A nanobody against an ACT domain-containing protein of Acuticoccus sediminis

The surface covered by this nanobody comprised one face of a helix, the loop after it and a neighboring strand of the target, an ACT domain-containing protein from Acuticoccus sediminis. All structures and binding outcomes described here were computed, and none was measured.

Target sequence: MNIIRFLSQDPTDDVMKVLGCLRRMNFALHDLTVTPGGGGRFRVRLEYEPDGILSADTFVARVATFHGIESVAASVVGSEEATLVAAPACGMAATARGAARGG

Starting nanobody: EVQLVESGGGLVQAGGSLRLSCAASGFSISNTVAYWYRQAPGKEREWVAAIDFDGYTNYADSVKGRFTISRDNSKNTVYLQMNSLKPEDTAVYYCNVLRPVGRGEYEYYWGQGTQVTVSS

Co-folded model of the target and the binder:
Amino acid sequence: MNIIRFLSQDPTDDVMKVLGCLRRMNFALHDLTVTPGGGGRFRVRLEYEPDGILSADTFVARVATFHGIESVAASVVGSEEATLVAAPACGMAATARGAARGG
Amino acid sequence: EVQLVESGGGLVQAGGSLRLSCAASGFSISNTVAYWYRQAPGKEREWVAAIDFDGYTNYADSVKGRFTISRDNSKNTVYLQMNSLKPEDTAVYYCNVLRPVGRGEYEYYWGQGTQVTVSS
Repeated sequence: MNIIRFLSQDPTDDVMKVLGCLRRMNFALHDLTVTPGGGGRFRVRLEYEPDGILSADTFVARVATFHGIESVAASVVGSEEATLVAAPACGMAATARGAARGG
Repeated sequence: EVQLVESGGGLVQAGGSLRLSCAASGFSISNTVAYWYRQAPGKEREWVAAIDFDGYTNYADSVKGRFTISRDNSKNTVYLQMNSLKPEDTAVYYCNVLRPVGRGEYEYYWGQGTQVTVSS
């Protein structure tokens, strides 16, 4: 069981795009939660099962290309959730990139 | 060590073209998602384009049909071809890369930016 997490300012549009991607890859949806995260953003968490033909990495990368999707993280159920070290994709609320080892 | 360096910015007349480059060092871009963002004076940073490691692309509506994001993994470089430039495209353009670092963990890296100025 795989998990993807991200931040969204417009979860209706963003969740719709992500579910469309999930369906096109024929991945099974297990759980979807959307909770307020402050700063005009919502935390989105989606549990899914890959179909074995396409990788979870491909799904995560594809979702990361969608406008409005920020702070993408991925994990598997039963492991600690990954923490992103870099800025969200949009807005000035992004985490400082210099730590993403720029300087 | 890890660095993204944008280049190719400059002054251009409306209707002209520019090609931006984002050269990565200290890591390979071959398994990354790459982005271009821009920030005009007095405005918030705006997403422009994205490309995944399989070449799938997405664009902001304001640039669709005029801008093309691409990647050359052999040169470890991401590009933004900007055609039919408008004064509204004037901004500092930033390269951004999302890199998998193992076990479902991801890191974002940002460049320092390159100025694009489109005169009317």

Numbering runs sequentially along each chain, without an antibody scheme. At the start, the binder's CDR1 and CDR2 lay against the target helix around Ala61, Arg62, Ala64 and Thr65, while CDR3 reached the strand at target Ala74. Each mutant carried two swaps and was compared with the parent, the best design up to that point.

Mutant 1. Introducing Asn58Gly and Tyr106Gly was predicted to lower binding sharply. In the parent, Asn58 of CDR2 hydrogen-bonded to target Thr65, including its backbone, and Tyr106 of CDR3 rested on target Val60 and Ala74. Glycine offers neither an amide side chain nor a ring, which may explain why no reliable binding mode emerged.

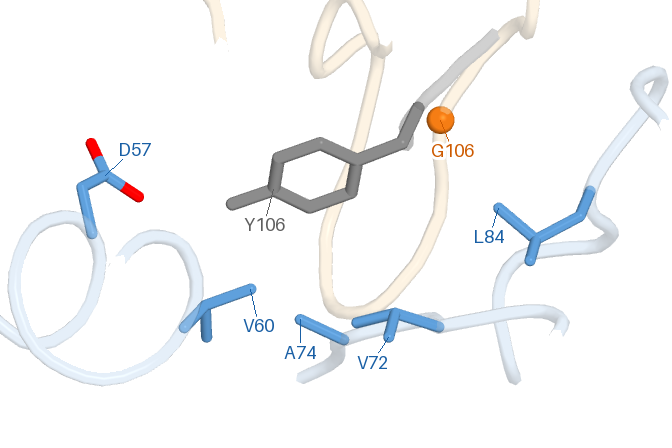
Tyr106Gly overlaid on the parent's pose near target Val60 and Ala74, with the old side chain gray, the new one orange and target residues blue. The close-ups each come from a single predicted structure, whose polar contacts are dashed; the discussion ignores those that don't recur across predictions.

Mutant 2. For Tyr56Phe with Arg103Thr, the predicted outcome was a gain of affinity. The ring at CDR2 position 56 lay against target Arg62 with or without its hydroxyl. In CDR3, Arg103 had grazed target Ala74 and Ser79, and threonine grazed only Ala74. The binder shifted, and its Tyr108 left target Ala87. These contacts did not explain the gain, but the mutant became the parent.

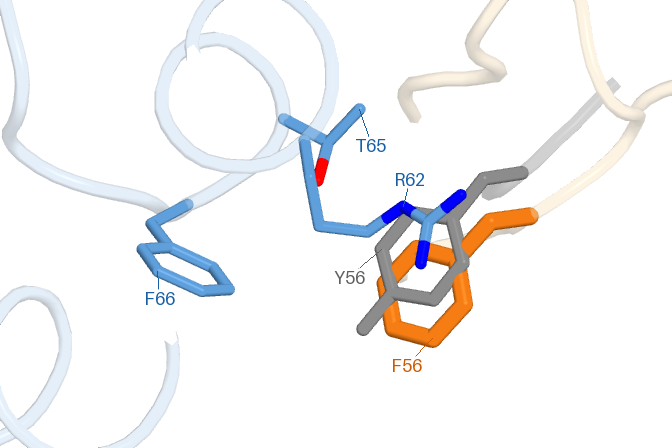
Tyr56Phe beside target Arg62, Thr65 and Phe66.

Mutant 3. Asn58Leu and Tyr108Gln together were computed to be strongly unfavorable. Leucine is about the size of asparagine, but its side chain cannot make the hydrogen bonds to target Thr65. Glutamine replaced a CDR3 ring that had leaned on target Gly102. The mutant could not be placed with confidence.

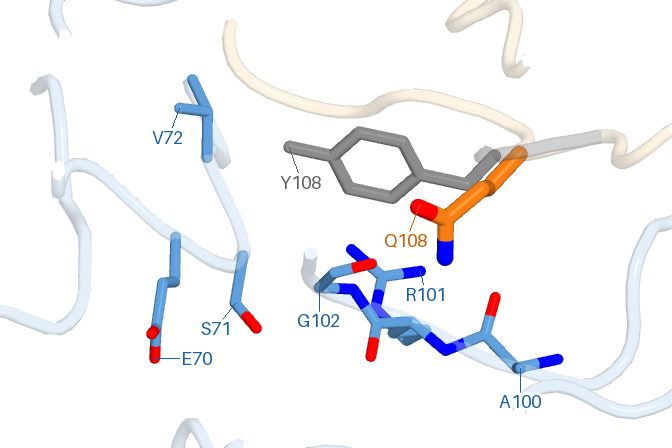
Tyr108Gln overlaid on the parent's pose near target Ser71, Arg101 and Gly102.

Mutant 4. Introducing Leu98Val and Glu105Asp greatly weakened predicted binding. Both CDR3 residues had been marginal, Leu98 brushing target Ala64 and Val72, and Glu105 brushing target Ala74. Such faint contacts hardly accounted for the loss of a dependable pose; the shorter side chains may have disturbed the loop itself.

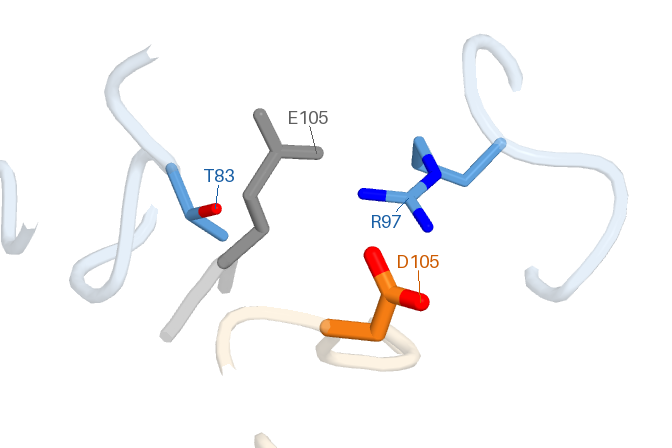
Glu105Asp with target Thr83 and Arg97.

Mutant 5. For Asp54Gly with Phe56Tyr, the expected result was a loss of affinity. Asp54 of CDR2 had formed a salt bridge with target Arg62, whereas glycine made no lasting contact. Tyr56 lay on target Arg62 and Thr65. Binder Asn58 gained packing on Thr65, and Tyr106 gained a hydrogen bond to target Asp57 and packing on Ala74. These additions apparently did not repay the loss of the salt bridge and of the backbone hydrogen bond between binder Gly104 and Ala74.

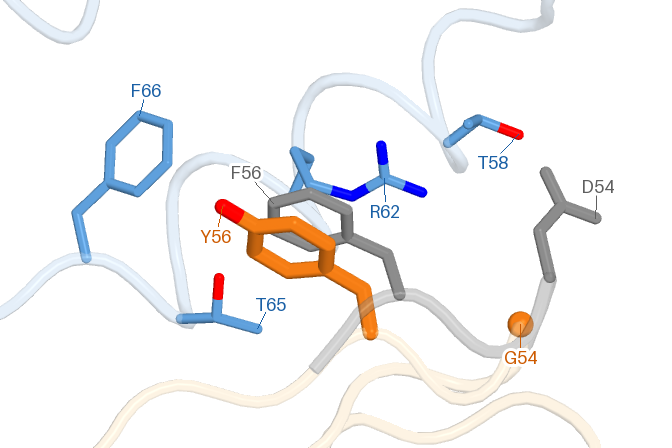
Phe56Tyr and Asp54Gly near target Thr58, Arg62 and Thr65.

Mutant 6. The pairing of Phe53Asp and Tyr106Ile was modelled as highly unfavorable. Phe53 of CDR2 had covered target Asp57, Thr58 and Ala61, and aspartate would bring a negative charge close to Asp57. Isoleucine removed the ring that sat on target Val60. Either change could explain the absence of a credible complex.

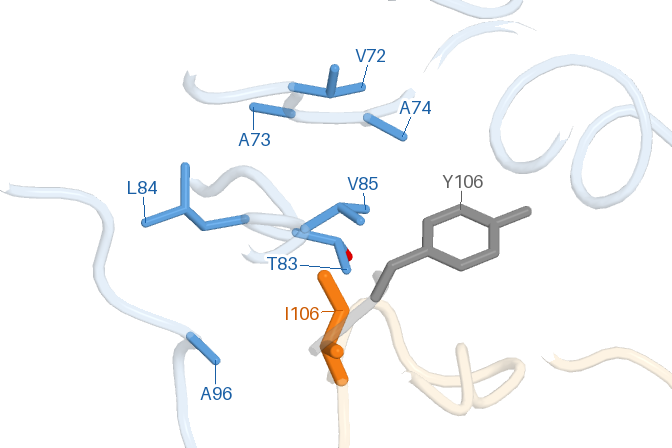
Tyr106Ile near target Val72, Ala73 and Ala74.

Mutant 7. Introducing Asp54Asn and Tyr106Phe was expected to reduce binding severely. Both swaps largely preserved shape, yet the binder found no secure placement. Asparagine lacked the charge that paired with target Arg62, and phenylalanine lacked the hydroxyl of the ring on target Val60. Charge, hydroxyl or both may therefore have mattered.

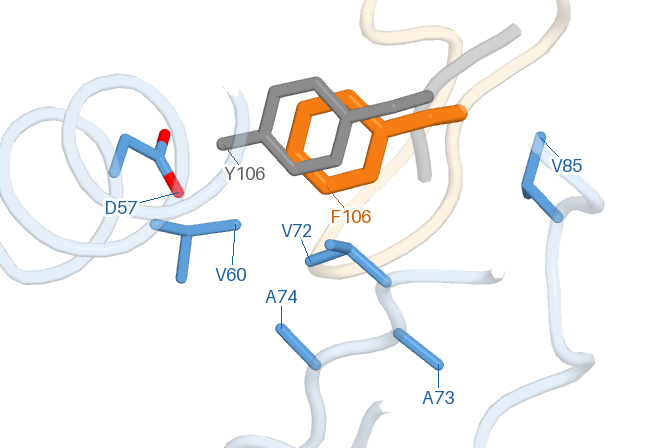
Tyr106Phe among target Asp57, Val60 and Ala74.

Mutant 8. For Arg99Lys with Thr103Arg, the prediction was a large loss of affinity. Neither residue at CDR3 position 99 held a contact with the target. Thr103 had skimmed target Ala74, and arginine skimmed Ala74 and Thr83. The binder moved, bringing its Tyr106 onto target Ala73. The contacts offered no clear cause, although the result agreed with mutant 2 in suggesting that arginine suited position 103 poorly.

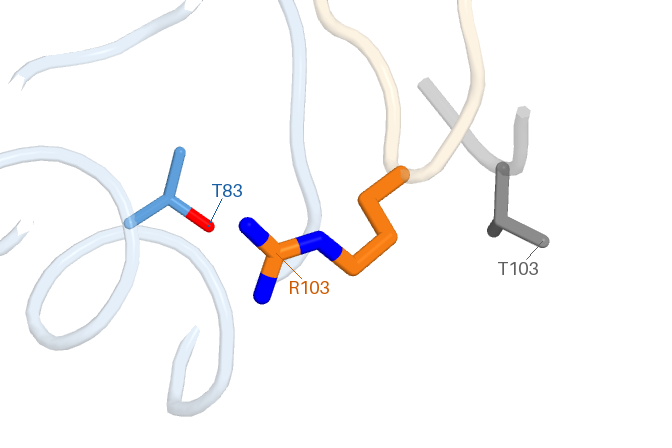
Thr103Arg beside target Thr83.

Mutant 9. Leu98Met and Tyr106Trp were jointly unfavorable for predicted binding. Methionine settled on target Ala64, which leucine had only brushed, and binder Asn58 gained packing on target Thr65. Tryptophan, however, left target Val60 and merely grazed Ala96 and Arg97. The pose shifted and binder Gly104 lost its backbone bond to target Ala74, so the larger ring may have fitted poorly beside the strand.

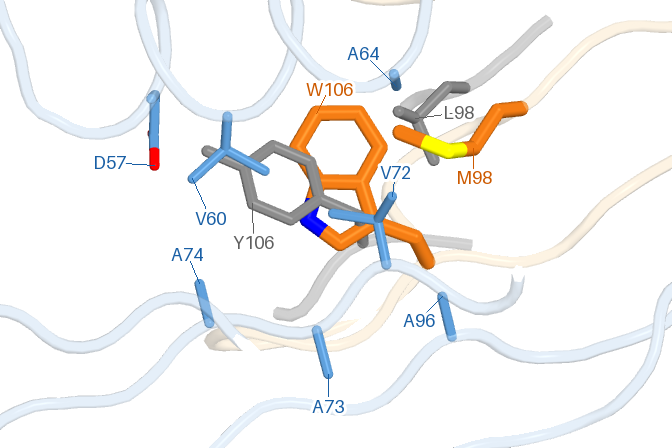
Tyr106Trp and Leu98Met with target Val60, Ala64, Ala74 and Ala96.

Mutant 10. Introducing Asp54Glu and Phe56Glu lowered computed binding. Glu54 kept the salt bridge to target Arg62, and Glu56 lay against that arginine as the ring had done. In the shifted pose, binder Tyr106 hydrogen-bonded to target Asp57 and packed on Ala74, while Tyr108 met target Ser71. The contacts left the decline unexplained, but glutamate may have been a poor substitute for a flat ring against arginine.

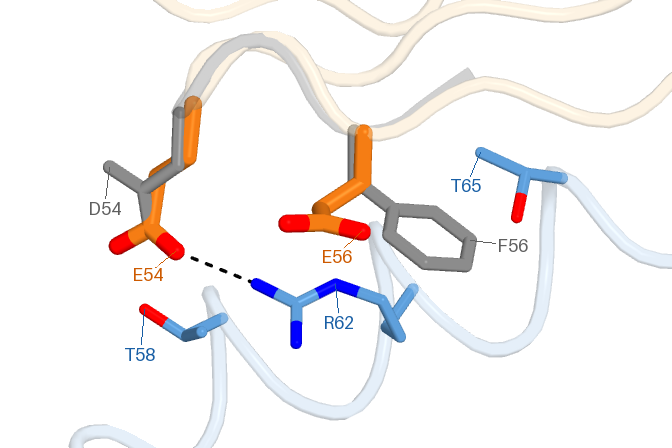
Phe56Glu and Asp54Glu around target Thr58, Arg62 and Thr65.

Mutant 11. For Phe53Ser with Tyr106Asp, the modelled outcome was a steep loss of affinity. Small polar residues replaced the rings that had covered target Asp57, Thr58 and Ala61 on one side and Val60 on the other. No trustworthy pose remained. As in mutant 6, the loss of nonpolar cover over the helix was a plausible cause.

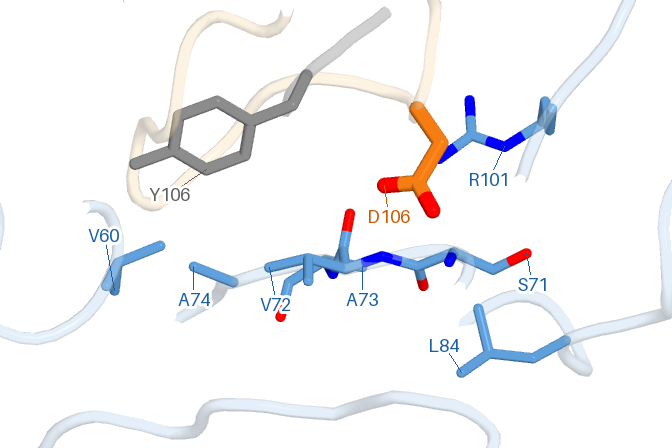
Tyr106Asp overlaid on the parent's pose near target Val60, Val72 and Ala74.

Mutant 12. Phe56Asp combined with Tyr108Arg was predicted to be very unfavorable. The swaps took one ring from target Arg62 and another from target Gly102, and the binder's position became uncertain. Aspartate could in principle pair with arginine, but here, as in mutant 10, an extra acid brought no evident benefit.

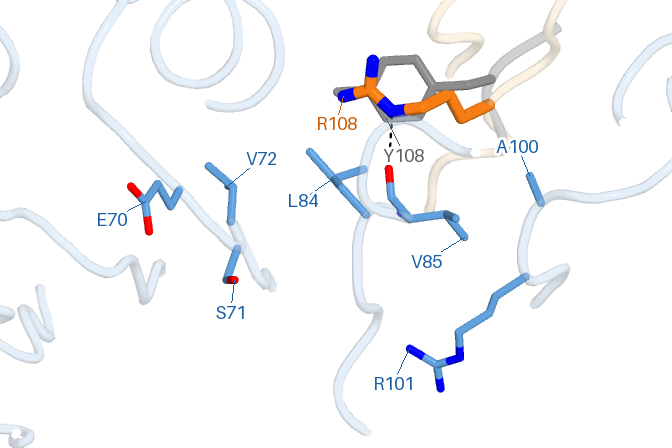
Tyr108Arg near target Glu70, Ser71 and Arg101.

Mutant 13. Introducing Phe56Glu and Asn58His cut predicted binding heavily. Glutamate again replaced the ring on target Arg62, and histidine replaced the amide bonded to target Thr65. Unlike mutant 10, which also carried Glu56, this one had no convincing pose. Histidine can form hydrogen bonds, but perhaps not with the geometry that Thr65 required.

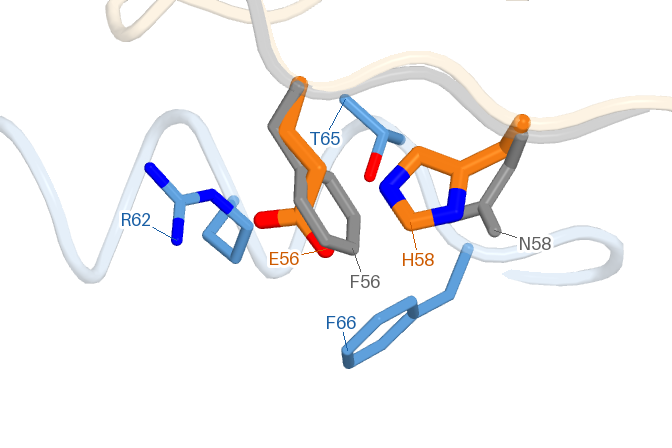
Asn58His and Phe56Glu overlaid on the parent's pose beside target Arg62, Thr65 and Phe66.

Mutant 14. For Phe56Leu with Tyr108Gly, the computed outcome was a large drop in affinity. Leucine preserved the nonpolar character of the residue on target Arg62 but not its flat face, and glycine removed the side chain that met target Gly102. No well-defined complex resulted, and the two effects could not be separated.

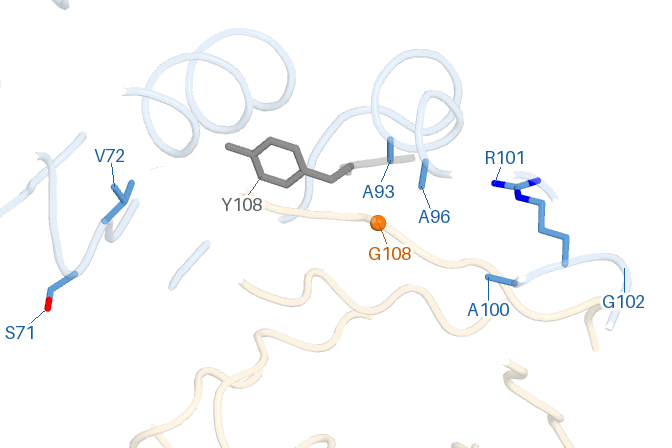
Tyr108Gly near target Ser71, Val72 and Gly102.

Mutant 15. Asp52Ser and Pro100Lys together were computed to be favorable. Asp52 of CDR2 had touched target Ala61 and Thr65 and formed a salt bridge with Arg62; serine kept only the Ala61 contact. In CDR3, where proline had made no stable contact, Lys100 formed a salt bridge with target Asp57.

The binder shifted, bringing Phe56 and Asn58 onto target Phe66. It gave up the bonds from Asn58 to the backbone of target Thr65 and from Gly104 to target Ala74, along with Tyr106's contact with target Val60. The new charge pair may have outweighed these losses, particularly as binder Asp54 still engaged Arg62. This mutant became the parent.

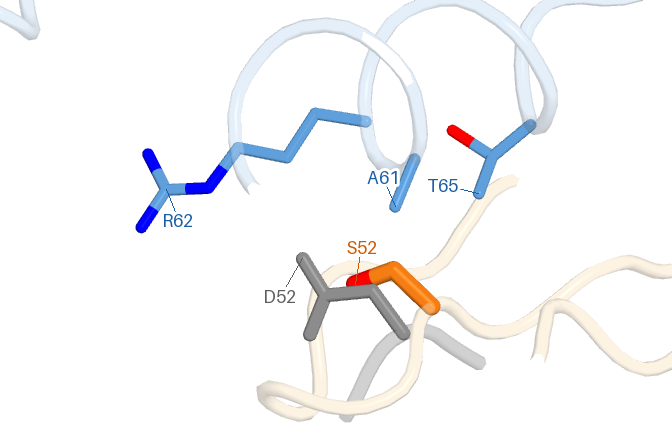
Asp52Ser beside target Ala61, Arg62 and Thr65.

Mutant 16. Introducing Asp54Tyr and Tyr106Arg was predicted to impair binding greatly. Tyrosine removed the remaining acidic partner of target Arg62, and arginine put a positive charge in place of a ring that now rested on target Val85. Either could have accounted for the failure to reach a reliable pose.

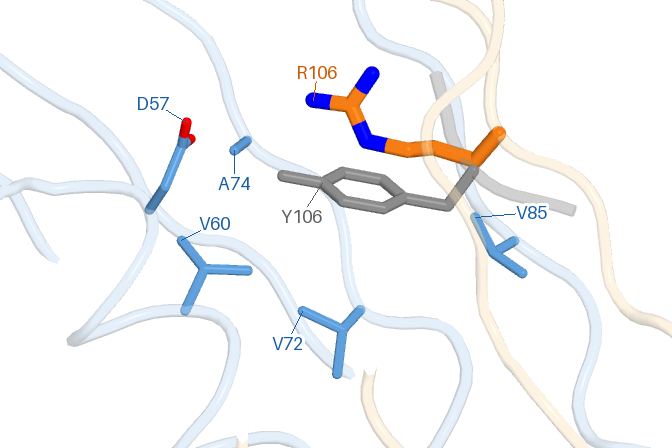
Tyr106Arg overlaid on the parent's pose near target Asp57, Val60 and Val85.

Mutant 17. For Thr103Ser with Tyr108His, the predicted outcome was improved affinity. Serine lightly touched target Ala74, where threonine had held no contact. Histidine only grazed target Thr95, whereas tyrosine had rested on Pro88. As the pose shifted, binder Gly104 regained its backbone bond to target Ala74, Tyr106 returned to target Val60, and framework Arg45 met target Met92. The smaller side chains may have let CDR3 reseat against the strand, and both were kept.

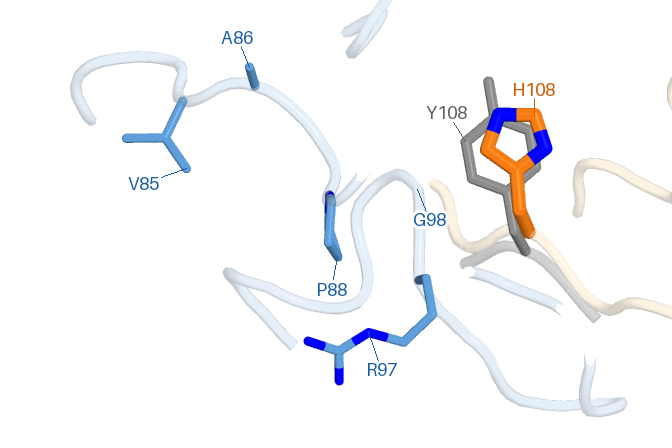
Tyr108His near target Val85, Pro88 and Arg97.

Mutant 17 was the best design overall, with a confidently modelled interface and far better predicted binding than the start. Its net swaps were Asp52Ser, Tyr56Phe, Pro100Lys, Arg103Ser and Tyr108His.

Final nanobody: EVQLVESGGGLVQAGGSLRLSCAASGFSISNTVAYWYRQAPGKEREWVAAISFDGFTNYADSVKGRFTISRDNSKNTVYLQMNSLKPEDTAVYYCNVLRKVGSGEYEHYWGQGTQVTVSS

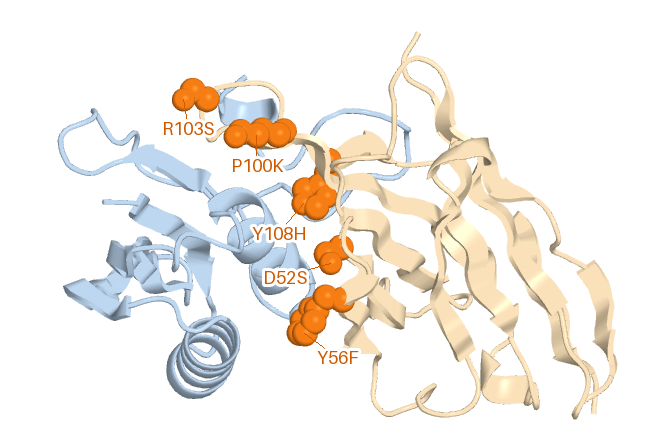
The final complex, with the target pale blue, the binder pale orange and side chains that differ from the start as orange spheres.

Because swaps came in pairs, the preferences at single positions remain inferences. Along the target helix, the predictions favored aromatic rings flanked by complementary charges: binder Phe53 over Asp57, Thr58 and Ala61, Phe56 against Arg62, Thr65 and Phe66, Asp54 paired with Arg62, and Lys100 paired with Asp57. A small residue served at binder position 52, and asparagine at 58 supplied a hydrogen bond to target Thr65. Binder Val33, Tyr35, Trp47 and Ala50, never varied, covered target Ala61, Ala64, Thr65 and His67.

Toward the strand, the predictions favored tyrosine at binder position 106, on target Val60 and Ala73, and a backbone bond from Gly104 to target Ala74, with serine at 103 and histidine at 108 alongside. Framework Arg45, Tyr94 and Trp110 added contacts with target Gly91 and Met92. They disfavored mutants that replaced binder Phe53, Asp54, Asn58 or Tyr106, put an acid or leucine at 56, restored arginine at 103, or gave up the ring at 108.